# Side-chain swaps in a minibinder against a carboxymuconolactone decarboxylase-like protein

The target was a carboxymuconolactone decarboxylase-like domain-containing protein from Actinomycetes.

Target sequence: MTIRLSVADLTPTTLEAMQGLSTASKKNSLDPRLQELVKVRASQVNGCAYCVDLHTGEARAAGEQQQRLDLLPVWREAPGFSDRERAALALAEAVTKLPDGVPEDVWTEAAERFEEQELTELLWVIATINTWNRMVATTRAWQVSR

Starting binder sequence: QKSLSRSDARRFLRHLRKFGTEDSAELIRVLERVADDGERISEADVAVIARQADHADNHGVMFGANAIQRKLEQQ

All structures and binding outcomes described here were predicted by computation, and none was measured.

## 1. Asp57Trp

In the starting binder, which served as the first reference, loop residue Asp57 only grazed the target's Leu54 and Glu58. The tryptophan mutant ranked far worse and could not be placed reliably on the target. Such marginal contacts do not explain the result, although the loop may have needed a small polar residue to hold its shape.

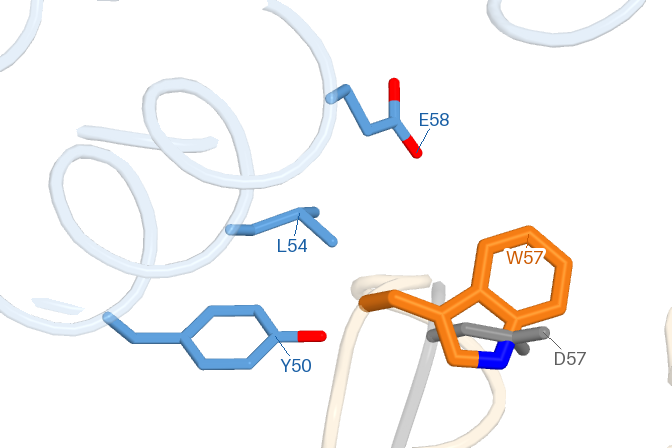
Asp57Trp overlaid on the reference pose, with the old side chain gray, the new one orange, and target Tyr50, Leu54 and Glu58 blue. In every panel, a dashed line is a polar contact in that particular model; the text follows the consensus of the predictions, so the two can differ.

## 2. His59Leu

His59, in the binder's fourth helix, lay against target Tyr50 and Trp132. Leucine left the ranking about the same and was not kept. It also reached target Leu54, but the backbone hydrogen bond from binder Asn58 to target Tyr50 disappeared, so gains and losses may have cancelled.

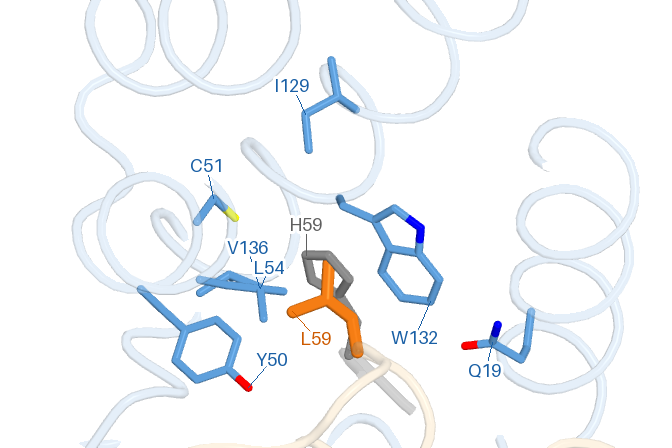
His59Leu among target Tyr50, Leu54 and Trp132.

## 3. Arg11Met

Arg11, in the binder's first helix, formed a salt bridge with target Asp9. The predicted effect of methionine was strongly negative, and no dependable binding mode emerged. Losing the charge pair may have mattered in this background, though methionine itself could also have been unfavorable.

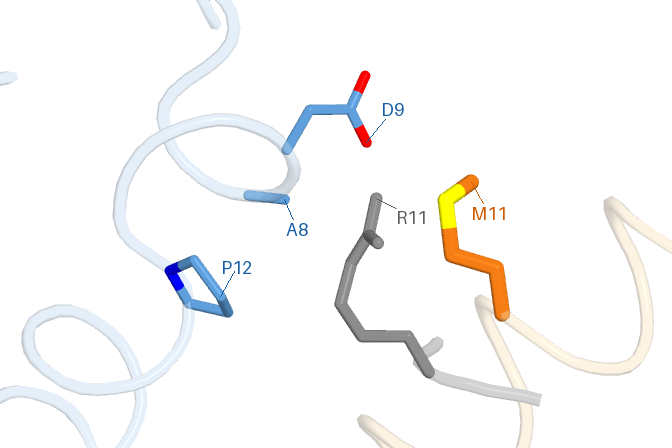
Arg11Met beside target Ala8, Asp9 and Pro12.

## 4. Met62Val

From the fourth helix, binder Met62 contacted target Tyr50, Val136 and Ala141. The swap to valine was expected to hurt greatly, and the binder's position became uncertain. A short, branched side chain probably could not span this hydrophobic patch as flexible methionine did.

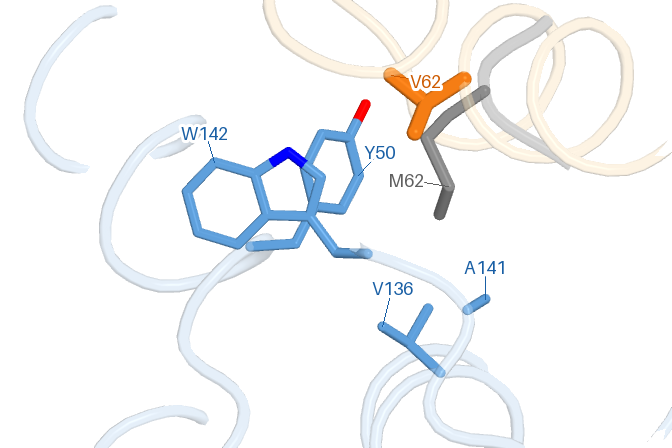
Met62Val overlaid on the reference pose, near target Tyr50, Val136 and Ala141.

## 5. His15Phe

His15, in the binder's first helix, rested on target Leu15. With phenylalanine, the mutant ranked far better and became the reference. The new ring retained that contact and extended over target Glu16 and Gln19, probably burying more of the nonpolar surface along this target helix.

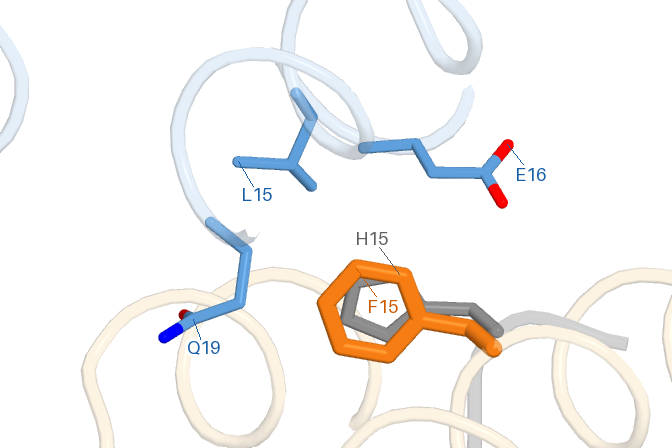
His15Phe against target Leu15, Glu16 and Gln19.

## 6. Ala56Trp + Gly60Asp + Lys71Asn

Binder loop residue Ala56 and fourth-helix Gly60 made backbone hydrogen bonds to target Tyr50 and Gln19, respectively, while binder Lys71 paired with target Asp9. Together the swaps had a large negative predicted effect and gave no trustworthy pose. Crowding where the backbone approached the target was a plausible cause, as was loss of the salt bridge, but neither was isolated.

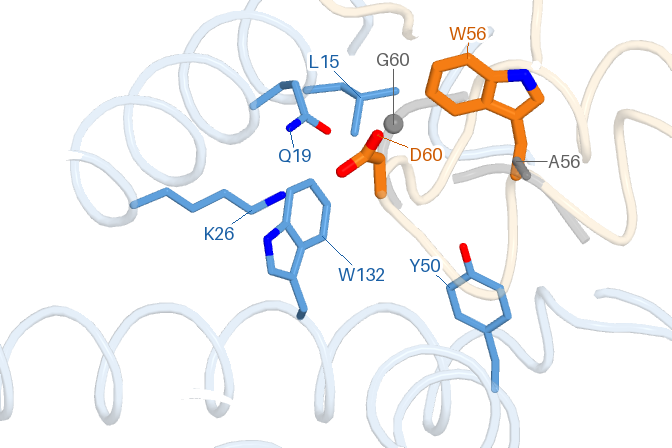
Gly60Asp and Ala56Trp overlaid on the reference pose, near target Gln19, Tyr50 and Trp132.

## 7. His59Phe

Phenylalanine replaced binder His59 beside target Tyr50 and Trp132. The mutant ranked about level with the reference and was set aside. Its ring additionally reached target Cys51, Leu54, Ile129 and Val136. Losses elsewhere, including the contact of binder Phe15 with target Leu15, may have offset this fuller packing.

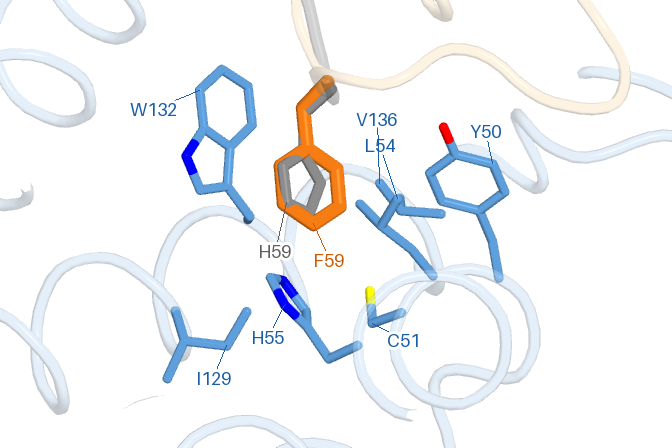
His59Phe among target Tyr50, Cys51, Leu54, Ile129 and Trp132.

## 8. Asn66Ala

Asn66, in the binder's fourth helix, hydrogen-bonded to the backbone of target Ala141. The predicted effect of alanine was neutral, and asparagine stayed. The methyl group only brushed target Ile3 and Ala141, suggesting that the hydrogen bond contributed little overall.

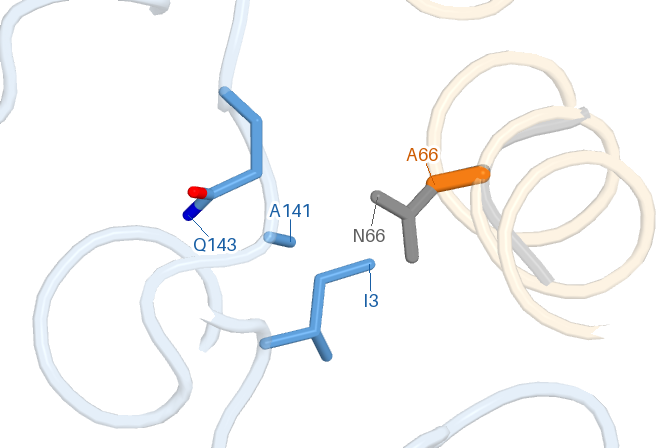
Asn66Ala near target Ile3, Ala141 and Gln143.

## 9. Asp54Met + His59Ile + Arg70Val

Asp54, in the binder's third helix, hydrogen-bonded to target Trp142. In its fourth helix, His59 met target Tyr50 and Trp132, and Arg70 met target Ile3. The combination was expected neither to help nor to hurt and was not adopted.

Each replacement kept those partners, with Met54 trading a side-chain hydrogen bond for packing and Ile59 adding target Leu54. Extra hydrophobicity at these positions apparently offered no net advantage.

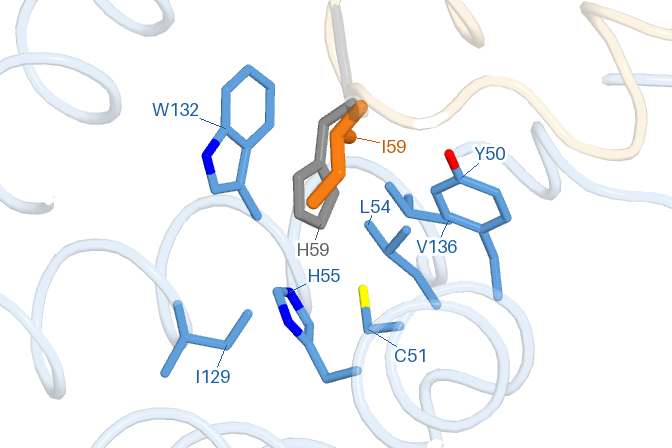
His59Ile among target Tyr50, Leu54 and Trp132.

## 10. Arg11Ala + Lys71Arg

In the current reference, binder Arg11 leaned on target Pro12, and binder Lys71 formed a salt bridge with target Asp9. This mutant ranked about the same, leaving the reference in place. Ala11 had no lasting contact, whereas Arg71 preserved the bridge, suggesting that either positive side chain could serve there.

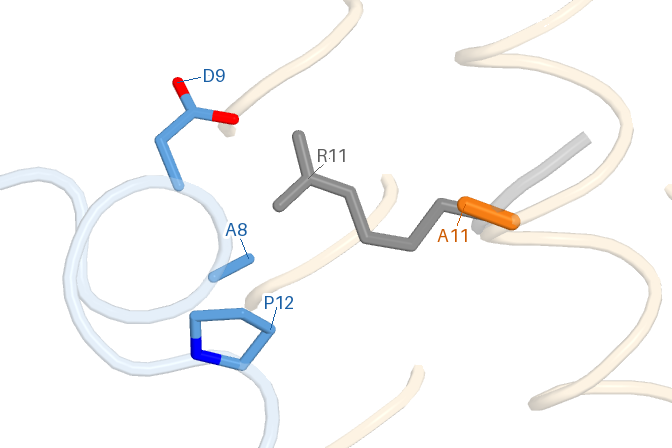
Arg11Ala beside target Ala8, Asp9 and Pro12.

## 11. Arg11Ala + Ala56Gly

Binder Arg11, against target Pro12, was shortened along with binder Ala56, whose backbone bonded to target Tyr50. The predicted effect was negligible, and neither swap was retained. Ala11 again lacked a steady partner, and Gly56 only skimmed target Tyr50 and Leu54. Arginine thus seemed dispensable with binder Phe15 present, so the Arg11Met result may have reflected the earlier background or methionine itself.

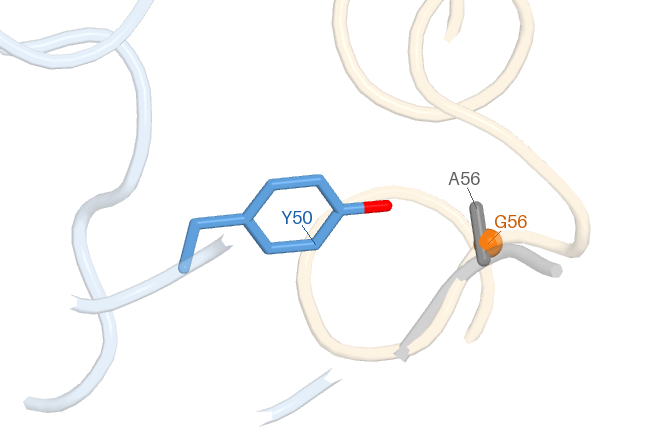
Ala56Gly next to target Tyr50.

## 12. Asp54Arg + His59Tyr + Gly64Leu

Binder Asp54 bonded to target Trp142, His59 lay against target Tyr50 and Trp132, and fourth-helix Gly64 scarcely reached target Ala8. The mutant ranked better, and all three swaps entered the reference.

Tyr59 filled the pocket lined by target Tyr50, Cys51, Leu54, Ile129, Trp132 and Val136, and hydrogen-bonded to target His55. Leu64 settled on target Ala8, while Arg54 made only glancing contacts. Since phenylalanine at position 59 had been neutral, the tyrosine hydroxyl was a plausible contributor, but credit could not be assigned to one swap.

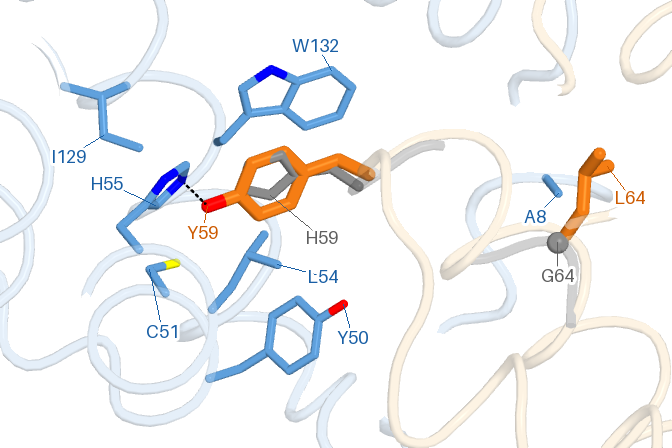
His59Tyr and Gly64Leu with target Ala8, Tyr50, His55 and Trp132.

## 13. Phe12Ala + Gln69Leu

Phe12, in the binder's first helix, now had little contact with target Ala8 and Asp9, and fourth-helix Gln69 just reached target Gln143. The pair of swaps was expected to help and was carried forward.

Ala12 made no persistent contact, while Leu69 and neighboring binder Arg70 both packed against target Met1. An unfavorable approach between binder Asp8 and target Asp9 also vanished. Either the new packing or the reduced repulsion could have contributed.

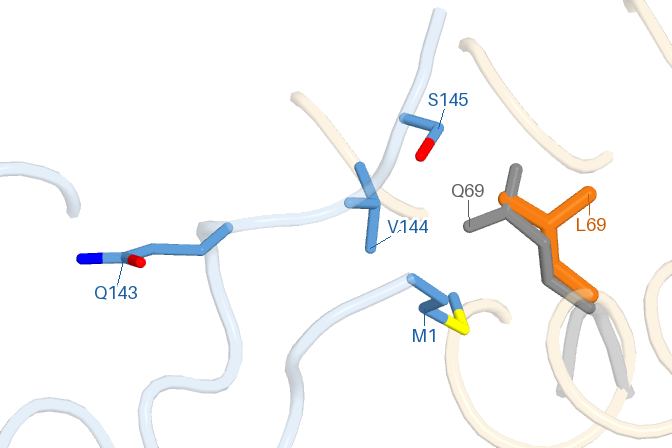
Gln69Leu near target Met1, Gln143, Val144 and Ser145.

## 14. Asn58Asp + Met62Trp

Binder loop residue Asn58 touched target Gln19, and Met62 covered target Tyr50, Val136 and Ala141. The predicted effect of swapping both was negative. Asp58 hydrogen-bonded to target Gln19 and Tyr50, but Trp62 did not pack against target Ala141, and binder Asn66 lost its bond there. The bulky indole may have fitted this patch poorly, although its effect was not isolated.

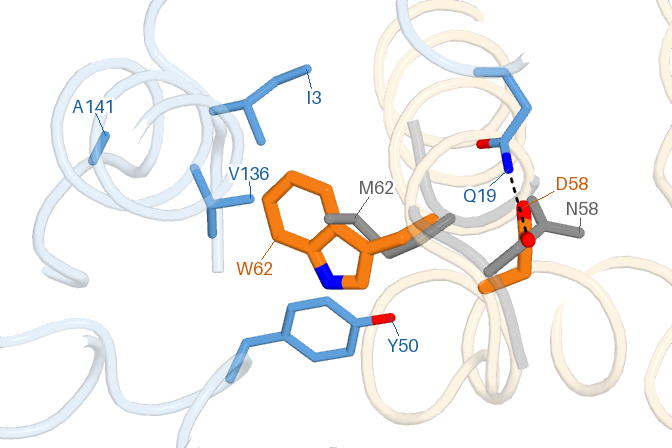
Met62Trp and Asn58Asp with target Gln19, Tyr50, Val136 and Ala141.

## 15. Tyr59Met

Binder Tyr59 occupied the pocket around target Trp132 and bonded to target His55. Methionine ranked worse. It retained target Tyr50, Cys51, Leu54 and Trp132 but lost His55, Ile129 and Val136. This single swap supported the inference that the pocket favored a ring with a polar tip.

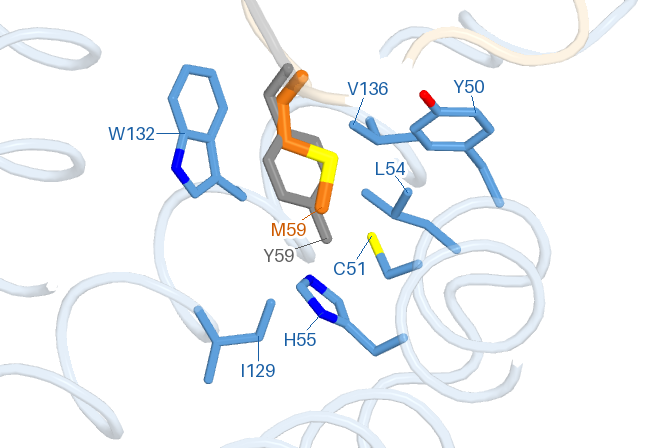
Tyr59Met among target Tyr50, His55, Ile129, Trp132 and Val136.

## 16. Arg54Val + Ala56Tyr + Tyr59Phe

Binder Arg54 now made a backbone hydrogen bond to target Trp142 and lay against the like-charged target Arg146. Binder Ala56 and Tyr59 bonded to target Tyr50 and His55, respectively. These swaps were expected to hurt substantially.

Phe59 kept the pocket contacts without the hydrogen bond, Val54 touched Trp142 without bonding, and Tyr56 retained its backbone bond. Binder Asp57 also came close to target Glu58. Lost hydrogen bonds and repulsion between these acids may have acted together.

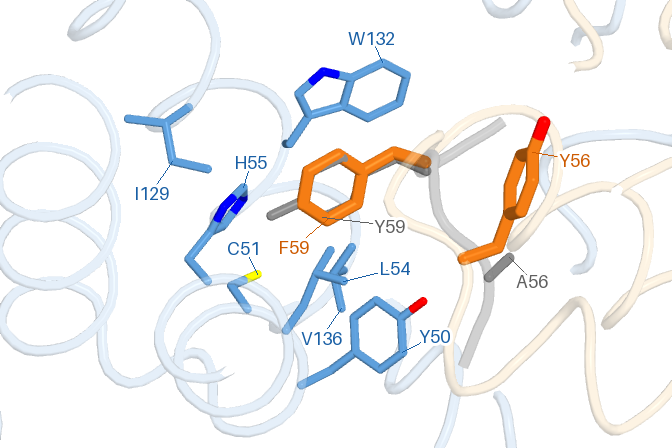
Tyr59Phe and Ala56Tyr with target Tyr50, Leu54, His55 and Trp132.

## 17. Phe63Leu + Glu73Phe

In the binder's fourth helix, Phe63 nestled among target Val7, Leu15, Trp132, Met135, Val136 and Ala141, whereas Glu73 hardly met target Met1 and Ser145. The mutant ranked worse. Leu63 held only target Trp132, and Phe73 lay against target Arg146. The peripheral gain probably could not compensate for an underfilled hydrophobic pocket, though the swaps were not tested separately.

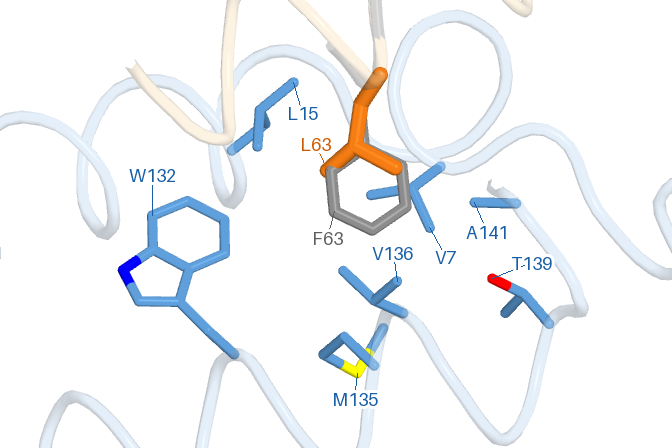
Phe63Leu among target Val7, Leu15, Trp132 and Met135.

## The final design and what the predictions favor

The best design was mutant 13, which ranked far better than the start and had a confidently predicted interface. It carried Phe12Ala + His15Phe + Asp54Arg + His59Tyr + Gly64Leu + Gln69Leu.

Final binder sequence: QKSLSRSDARRALRFLRKFGTEDSAELIRVLERVADDGERISEADVAVIARQARHADNYGVMFLANAILRKLEQQ

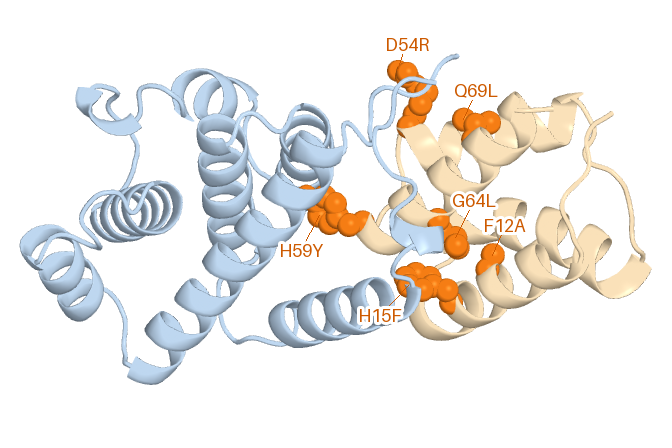
The final complex, with the target pale blue, the binder pale orange and side chains differing from the start as orange spheres.

The predictions favored an interface built on aromatic binder residues: phenylalanine at 15 along target Leu15, Glu16 and Gln19, tyrosine at 59 reaching target His55, and phenylalanine at 63 in the pocket beside target Trp132 and Met135. Flexible methionine suited position 62. Around this core, binder Phe19 packed near target Gln19, Lys18 paired with target Glu16, and a positive residue at 71 paired with target Asp9. Leucines at 64 and 69 were favored only as parts of combinations, while binder Asn66 and, with Phe15 present, Arg11 tolerated alanine.

The predictions argued against tryptophan at binder position 57, valine at 62, methionine in place of Tyr59 and, in the starting background, methionine at 11. Less certainly, because the evidence came from combined swaps, they favored keeping positions 56 and 60 small and avoiding a bulkier residue at 62 or a smaller one at 63.